Designing a minibinder against the McjB C-terminal domain

The surface this binder covers runs across strands, short helical stretches and loops, mixing hydrophobic side chains with exposed backbone and several arginines. It belongs to the microcin J25-processing protein McjB C-terminal domain-containing protein from Pseudonocardiaceae.

The target sequence: MRRRLAWEVLRALPPMVRIELSLRRADLRETCRRLGVRCDLTSAVPPADEPPVLPRWSRAPIRASYFVVSRWPAGDTCLRQCLLIGHRLRALEPVLRIGVRREADGRFSAHSWLEIDGKALDPTAGRYAVLGSAG

The starting binder, 79 residues long: QYNILAALERAQSENDADEALDLINEFEKEAEPYMSKKEKKAAKKLKKKIKKAFKNGEDASEELMSIMVIYLKAMMMNQ

A model of the two together, with the target as the first chain:
Amino acid sequence: MRRRLAWEVLRALPPMVRIELSLRRADLRETCRRLGVRCDLTSAVPPADEPPVLPRWSRAPIRASYFVVSRWPAGDTCLRQCLLIGHRLRALEPVLRIGVRREADGRFSAHSWLEIDGKALDPTAGRYAVLGSAG
Amino acid sequence: QYNILAALERAQSENDADEALDLINEFEKEAEPYMSKKEKKAAKKLKKKIKKAFKNGEDASEELMSIMVIYLKAMMMNQ
């Protein structure tokens, strides 16, 4: 791991602890508010088919965030990834979205992702129906 | 293509309250093991408001959104 990446891992730990505590004690909207992450649950507009163009400074914080969440004892989940990355990248005004799909066995699954300028950081976002409804 | 919230609202407008509540209960079943006590209490209150709105033919969009956010957050804590 490069020295800059190691530093960004260390910087990601305090926010990840705050995220875990907030996820256990507060609802999702309040958690987003505390982190400076926009939570858009009303838009019916799906993410664009193309990835966002990200500034170079965001590369190490993003990779560090995935690393921290992958080792996180409470679980490597899309929601934790979104909240940590969204907080670290809050200057880019990321938007948390939630999507749903019905699996082959008839059960529902949920997924969250971040959008910057309507473009999802997560390439699998298009497999889910966005939560929002018209109006 | 499939918008779950729009499907719930369509069922309400067509007076299919029982089908909409069955769908809500399906999500509750998946979410309940991961919900906090505070979230369970909030969801219970929202469900009562939704049932009342369905009975009265009133708009429940905000309550439906709020309860679905509770359920989906809980489901995503496990993923």
């Amino acid at each position: 791991m490069r020295r800059r990446l190691a530093w960004e891992v260390l910087r990601a730990l305090p926010p990840m602890v705050r995220i875990e505590l907030s996820l256990r004690r507060a609802d999702l909207r309040e958690t987003c508010r505390r982190l400076g992450v926009r939570c858009d649950l009303t838009s019916a507009v799906p993410p664009a088919d193309e990835p966002p163009v990200l500034p170079r400074w965001s590369r190490a914080p993003i990779r560090a965030s995935y690393f921290v969440v992958s080792r996180w004892p409470a679980g490597d989940t899309c929601l934790r990834q979104c909240l940590l990355i969204g907080h670290r990248l809050r200057a880019l005004e990321p938007v948390l979205r939630i999507g749903v799909r019905r699996e082959a066995d008839g059960r529902f699954s949920a997924h969250s992702w971040l959008e910057i300028d309507g473009k999802a950081l997560d390439p699998t976002a298009g497999r889910y129906a966005v939560l929002g409804s018209a109006g | 293509q499939y918008n779950i919230l729009a499907a719930l609202e369509r069922a309400q407008s067509e007076n299919d309250a029982d089908e909409a509540l069955d769908l809500i209960n399906e999500f509750e079943k998946e979410a309940e093991p991961y919900m906090s006590k505070k979230e369970k209490k909030a969801a219970k209150k929202l469900k009562k408001k939704i049932k009342k709105a369905f009975k009265n033919g009133e708009d429940a969009s905000e309550e439906l959104m709020s309860i679905m956010v509770i359920y989906l957050k809980a489901m995503m804590m496990n993923q």

The binder has four helices and meets the target mainly through its N-terminal end, helix 2 and helix 4. All structures and effects on binding here come from computational prediction, with nothing measured in a laboratory. Each step makes substitutions in the binder and is compared with the baseline, the best design up to that point.

Step 1. We begin with M65L in helix 4, where the methionine rests against target L41, T42 and L131. With M65L on the binder, predicted binding is up, and this becomes the baseline. The leucine only grazes those residues and target R29, while binder N3 gains a hydrogen bond to the backbone of target V130. A less flexible side chain may help, though its own contacts don't explain the gain.

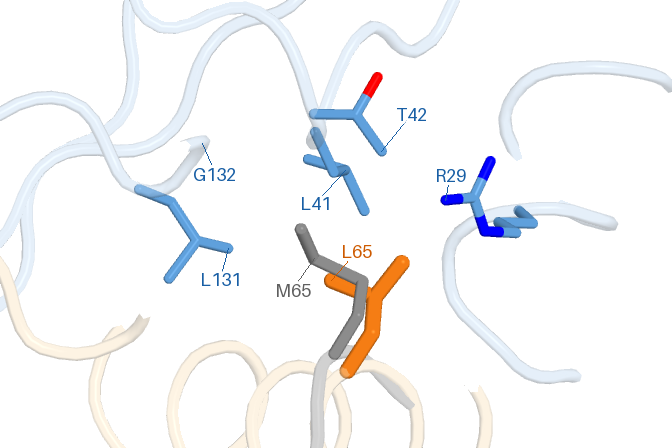
M65L beside target R29, L41, T42 and L131, with the old side chain gray, the new one orange and target residues blue. Dashes in these pictures mark polar contacts in a single prediction; the text counts only contacts that most of the models share.

Step 2. Next is E26I+V69Y. E26 in helix 2 forms a salt bridge with target R102 and touches F108; V69 in helix 4 meets target L28 and L41. The predicted direction for binding is downward, so the baseline stays. Isoleucine keeps only F108, while tyrosine adds target R29 and C39. The lost charge pair or the added bulk could be responsible.

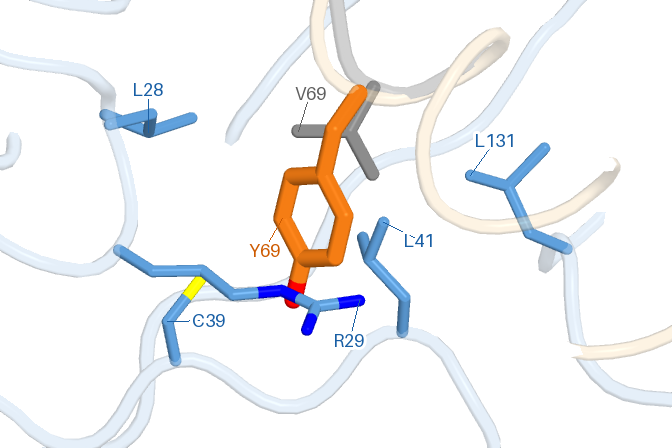
V69Y among target L28, R29, C39 and L41.

Step 3. Let's talk about Y2R+K73Y+Q79F. Y2 leans on target F108, K73 hydrogen-bonds to the backbone of target L23 and A26, and the terminal Q79 brushes the surface. The combination badly hurts predicted binding. The binder can no longer be placed reliably, so there are no new contacts to read. Losing the lysine's backbone bonds is one possible cause.

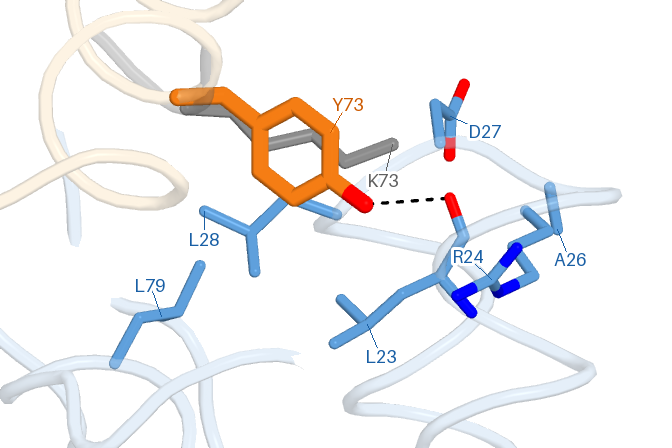
K73Y with target L23, R24, A26 and L28.

Step 4. E26Q removes the charge that pairs with target R102, in a side chain that also touches F108. The computed effect is about neutral for binding, and the baseline keeps E26. Glutamine holds the F108 contact without the salt bridge, suggesting that this charge pair contributes little.

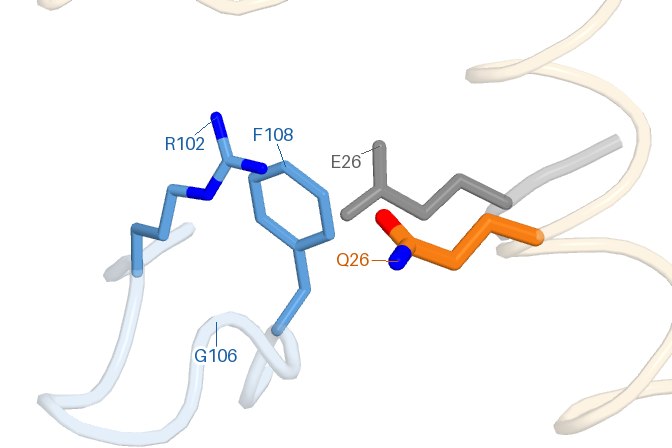
E26Q near target R102, G106 and F108.

Step 5. E30D shortens a helix 2 side chain lying against target R107. Predicted binding under E30D is essentially preserved, and the substitution isn't adopted. Aspartate still reaches R107 and adds a hydrogen bond to the backbone of target F108. Either acid seems to suit this spot beside an arginine.

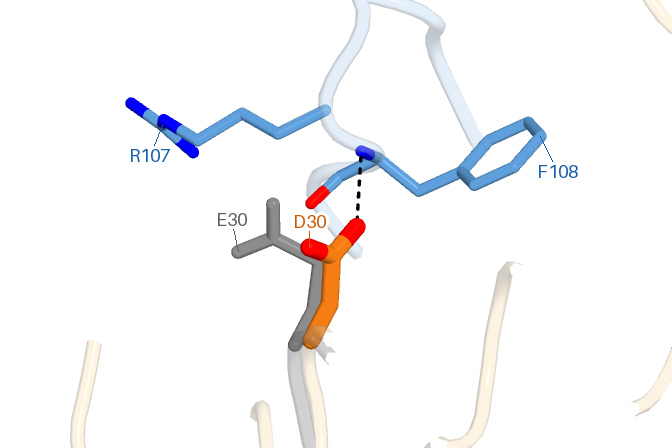
E30D alongside target R107 and F108.

Step 6. Now take Y2W+L5A+F27G. Y2 touches target F108, L5 in helix 1 touches target L131, and F27 in helix 2 covers target V100 and F108. With these on the binder, modelled binding is far down against the baseline. Tryptophan keeps F108, but alanine only skims target A134 and glycine makes no lasting contact. Stripping two hydrophobic side chains probably costs packing, and glycine may also loosen the helix.

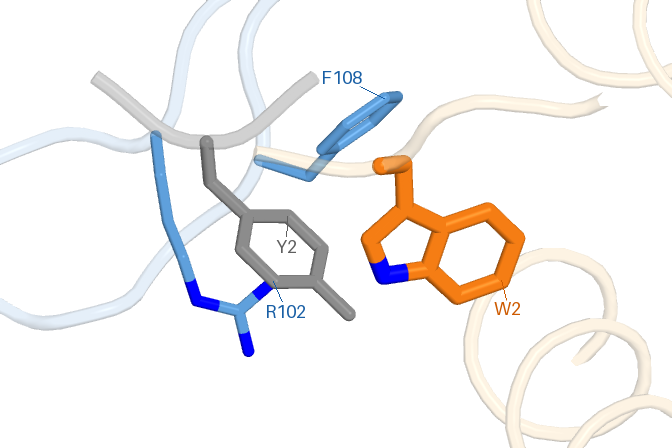
Y2W with target R102 and F108, the earlier binder overlaid on the variant's pose.

Step 7. In N3H+E19R, the old asparagine hydrogen-bonds to the backbone of target V130 and G132, while E19 in helix 2 has no regular partner on the target. The predicted direction is upward, and both substitutions join the baseline. Histidine keeps those bonds and also lies against target A129, G132 and S133; binder L5 gains a backbone hydrogen bond with target L131. R19 makes no stable contact, so the ring is the likelier contributor, though it isn't tested alone.

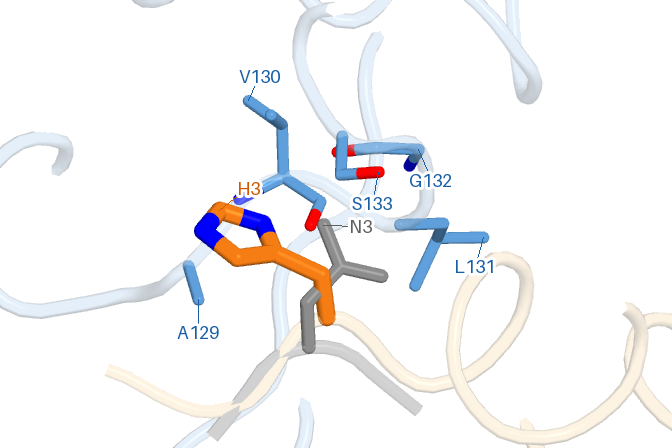
N3H along the target stretch from A129 to S133.

Step 8. Let's turn to M76Y+N78W+Q79H, at the binder's C-terminal end. M76 sits in a pocket of target C78, L79, I98, A110, H111 and S112. N78 grazes target T77, and Q79 hydrogen-bonds to the backbone of target A110. The set severely hurts predicted binding, and no dependable bound arrangement emerges. Three rings may be more than this region can accommodate.

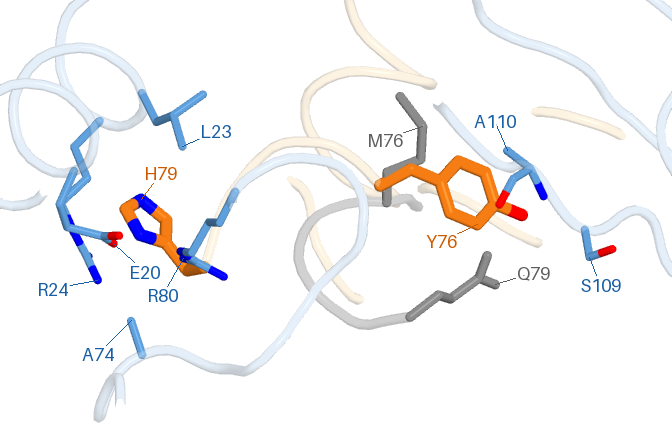
M76Y and Q79H overlaid on the baseline pose, near target L23, R80, S109 and A110.

Step 9. L65G removes the leucine side chain, which now rests on target R29 and T42. The computed effect is unfavorable for binding. Glycine has no steady hold on the target, and binder H3 loses its bonds to target V130 and G132. The leucine may help seat the N-terminal end, as well as favoring a helix more than glycine does.

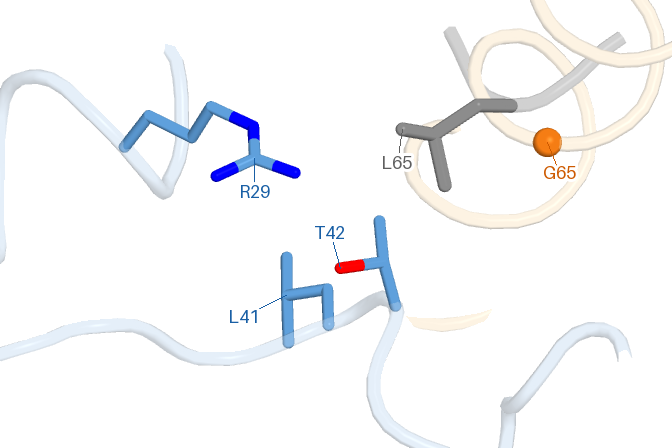
L65G facing target R29, L41 and T42.

Step 10. K38E+L65S changes that same leucine on target R29 and T42, plus a helix 3 lysine that just reaches target R25. Predicted binding under this pair is impaired. Neither new residue holds a target contact, and binder H3 loses the same bonds. The resemblance to L65G suggests that a small side chain at 65 is the trouble, although K38E may contribute.

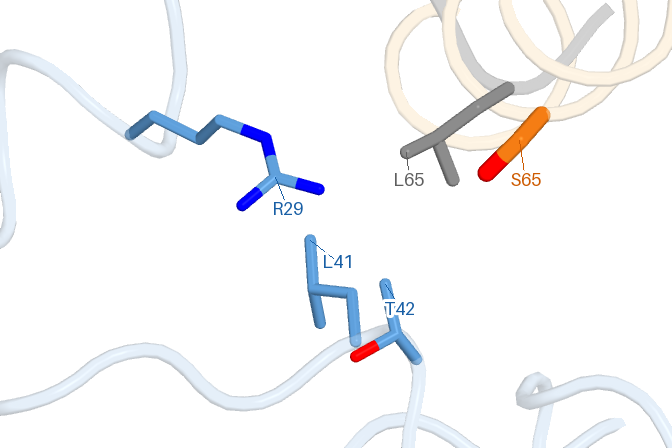
L65S facing target R29, L41 and T42.

Step 11. S66N+M76S falls within helix 4, where S66 hydrogen-bonds to target R29 and M76 fills its pocket. With the pair on the binder, predicted binding is sharply down. Asparagine retains the R29 bond, but serine at 76 reaches only target L79. A mostly vacated pocket is the likely cost.

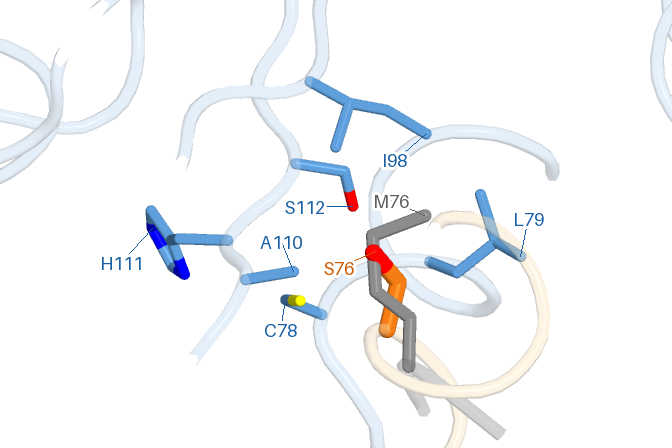
M76S amid target C78, L79, I98, A110, H111 and S112.

Step 12. Next comes E9W+L65K+M76L. E9 in helix 1 currently has no firm contact, L65 meets target R29 and T42, and M76 occupies the pocket. The predicted direction is steeply downward. Tryptophan finds target A134, lysine has no stable partner, and leucine keeps the pocket contacts except target C78. Binder H3 again loses its backbone bonds. Charge at 65 or branching at 76 may fit poorly, but we can't separate them.

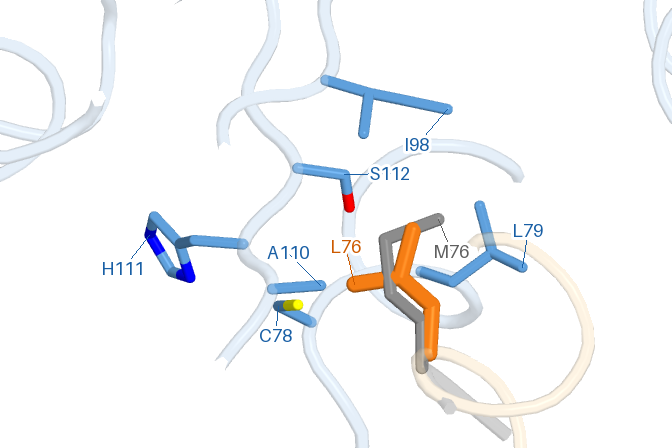
M76L amid target C78, L79, I98, A110, H111 and S112.

Step 13. Let's consider F27L+L65I+L72Y. F27 covers target V100 and F108, L65 touches target R29 and T42, and L72 in helix 4 nestles against target I98 and L131. Together they greatly hurt predicted binding, leaving the binder's position uncertain. A large ring with a polar tip might crowd the hydrophobic surface under 72, though the other substitutions could share the blame.

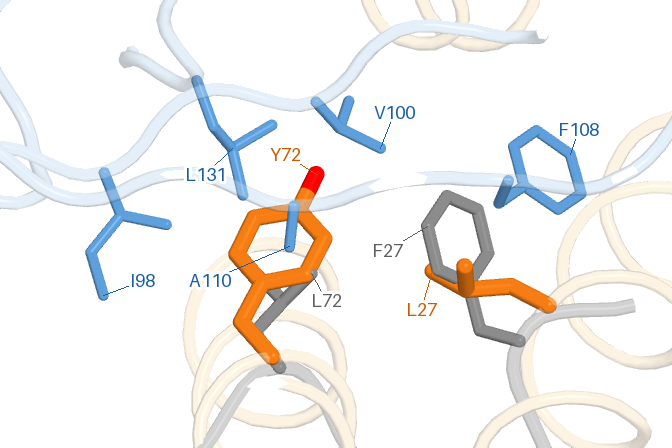
L72Y and F27L with target I98, V100, F108, A110 and L131.

Step 14. E9Y+V69T replaces the unengaged E9 and the valine lying on target L28 and L41. The expected effect is roughly neutral for binding, so neither is kept. Tyrosine finds no lasting partner, while threonine touches both leucines. Its shape resembles valine's, which probably explains the tolerance.

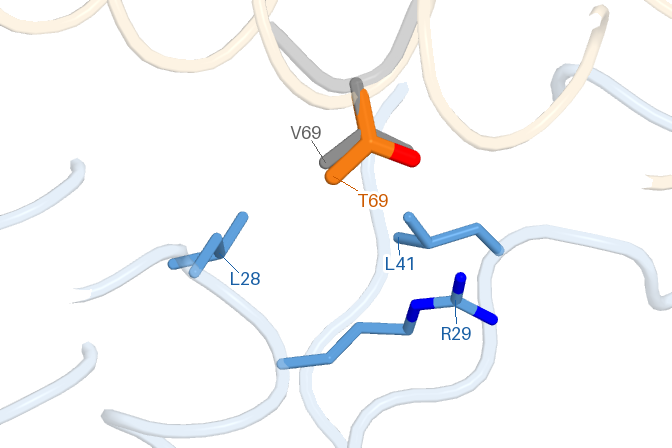
V69T next to target L28, R29 and L41.

Step 15. In E30K+M75V, the old glutamate forms a salt bridge with target R107, and the helix 4 methionine lies along target F108, S109 and A110. Modelled binding under this pair is impaired. Lysine shifts to F108 and bonds to its backbone, valine falls out of steady contact, and binder Y2 and H3 lose interactions too. A positive charge near R107 may be unwelcome, and valine is also a poor helix former.

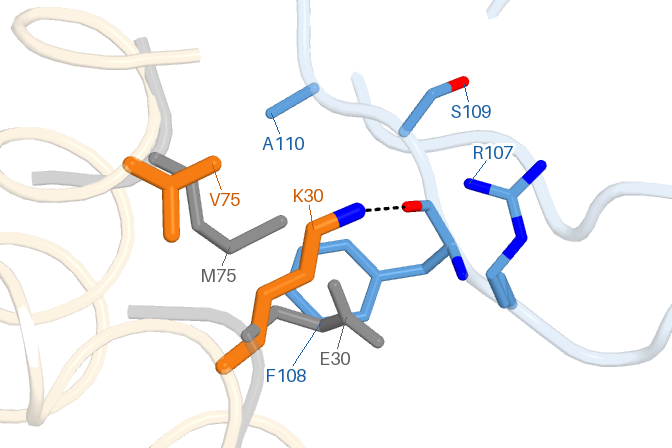
E30K and M75V along target R107, F108, S109 and A110.

Step 16. Now take L5M+F27V+S61K. L5 touches target T42 and L131, F27 covers target V100 and F108, and S61 in helix 4 has no regular contact. With these on the binder, predicted binding is up, and all three enter the baseline. Methionine keeps L131, valine keeps F108, and lysine stays unengaged. Binder H3 gives up its backbone bonds, but binder Q1, Y2 and E9 gain contacts with target G126, R102 and S133, respectively. The N-terminal end may be settling more comfortably, though no single substitution can be credited.

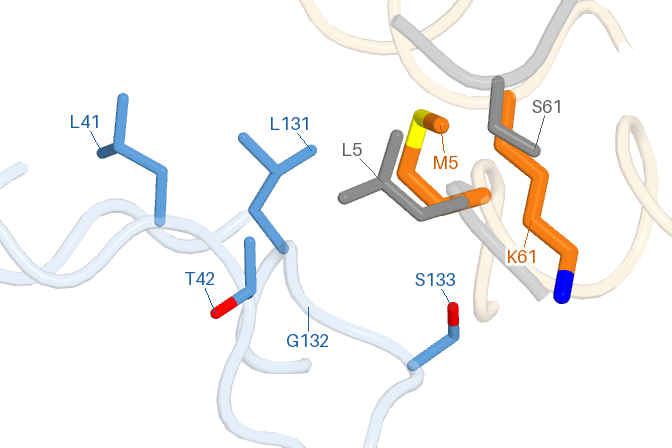
L5M and S61K with target L41, T42, L131 and S133.

Step 17. M5L+F54L+L65Q changes two residues that now touch target L131, along with F54 in helix 3, which has no steady target contact. The predicted direction is strongly downward. Yet leucine at 5 meets target V100, A129 and L131, and glutamine hydrogen-bonds to target R29 and the L41 backbone. Meanwhile, binder Q1 and H3 let go of target A129. The new bonds may not repay the cost of taking glutamine out of water, and F54L could disturb the binder's own packing.

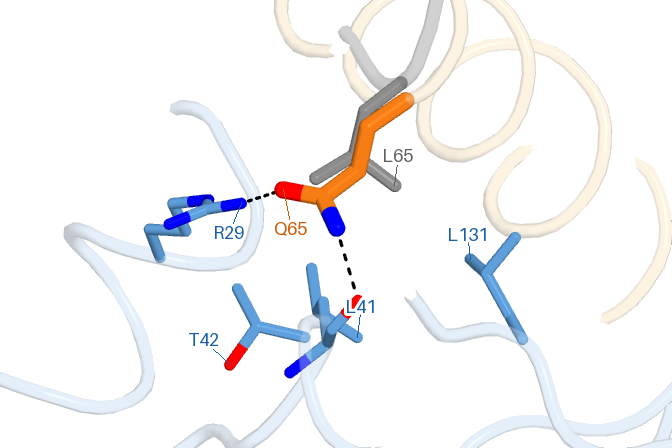
L65Q among target R29, L41, T42 and L131.

Step 18. Let's talk about M75E, where the methionine now rests on target S109. It hardly changes predicted binding, and M75 stays. Glutamate only brushes target F108, S109 and A110. The position probably lies at the rim of the interface, where a charge can remain in water.

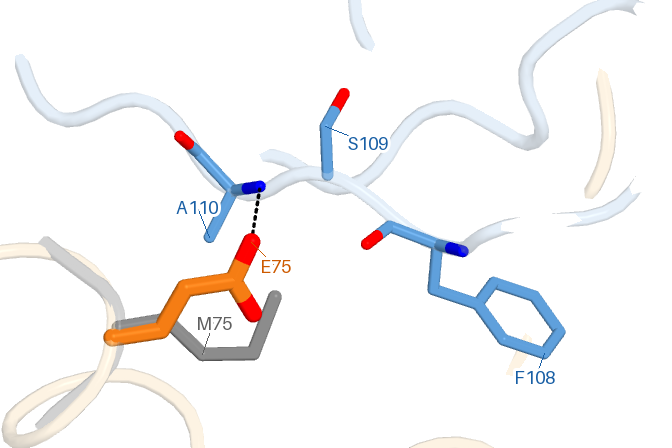
M75E beside target F108, S109 and A110.

Step 19. In K38E+M75Y+M76Q, the old lysine hydrogen-bonds to the backbone of target R25, M75 touches target S109, and M76 fills the pocket. The computed effect is highly unfavorable for binding. Glutamate loses the R25 bond, and tyrosine lies on target S109 and A110. Glutamine hydrogen-bonds to target S112 but gives up C78 and I98. A polar amide plausibly makes a poor replacement for methionine against those nonpolar side chains, though it isn't tested alone.

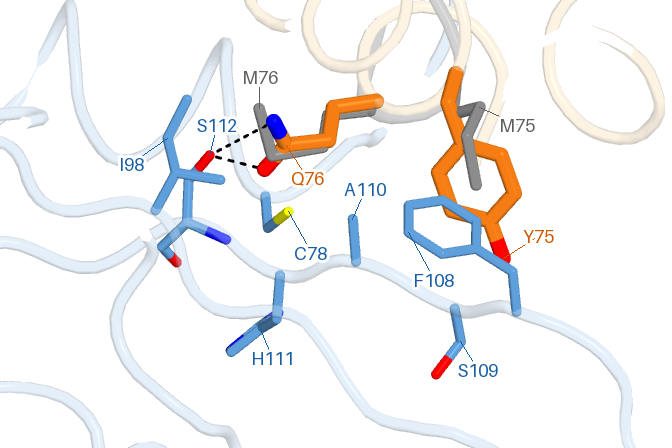
M76Q and M75Y with target C78, I98, S109, A110 and S112.

The best design overall is the baseline from step 16. It carries N3H+L5M+E19R+F27V+S61K+M65L and is predicted to bind far better than the start, with a confidently modelled interface.

Its sequence: QYHIMAALERAQSENDADRALDLINEVEKEAEPYMSKKEKKAAKKLKKKIKKAFKNGEDAKEELLSIMVIYLKAMMMNQ

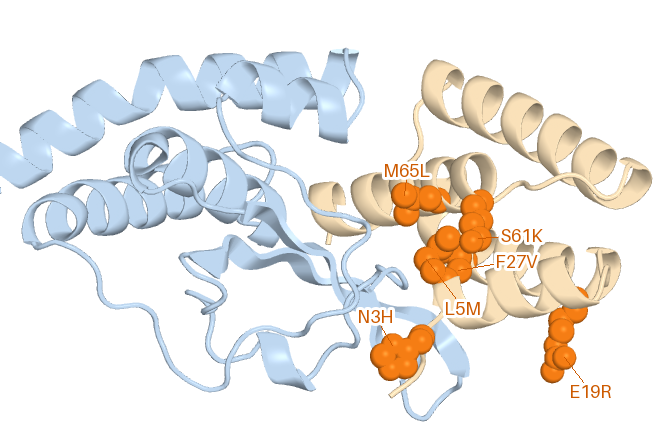
The whole final complex, with the target pale blue, the binder pale orange and side chains that differ from the start as orange spheres.

So what does this target want? The predictions favor a hydrophobic face on helix 4: leucine at 65 near target L131, a compact valine or threonine at 69 against target L28 and L41, leucine at 72 over target I98 and V100, and methionine at 76 in the pocket lined by target C78, L79 and I98. Alongside, binder K73 bonds to exposed target backbone. Every variant replacing 72, 73 or 76 fares far worse, although each carries other substitutions too.

At the N-terminal end, the favored design puts Y2 and I4 on target F108, H3 on target A129, and M5 on target L131. Helix 2 also covers F108, and valine at 27 is enough in the company of M5 and K61. Acids at 26 and 30 face target R102 and R107, though the charge at 26 appears dispensable, and position 75 tolerates glutamate.

The predictions argue against small or polar residues at 65. With less certainty, since these come in combinations, they also discourage glycine at 27, a positive charge at 30, valine at 75, and aromatic rings at 69, 72, 73, 76 or the C-terminal tip. Across these designs, they tend to favor a well-fitting nonpolar side chain over added bulk or an extra hydrogen bond.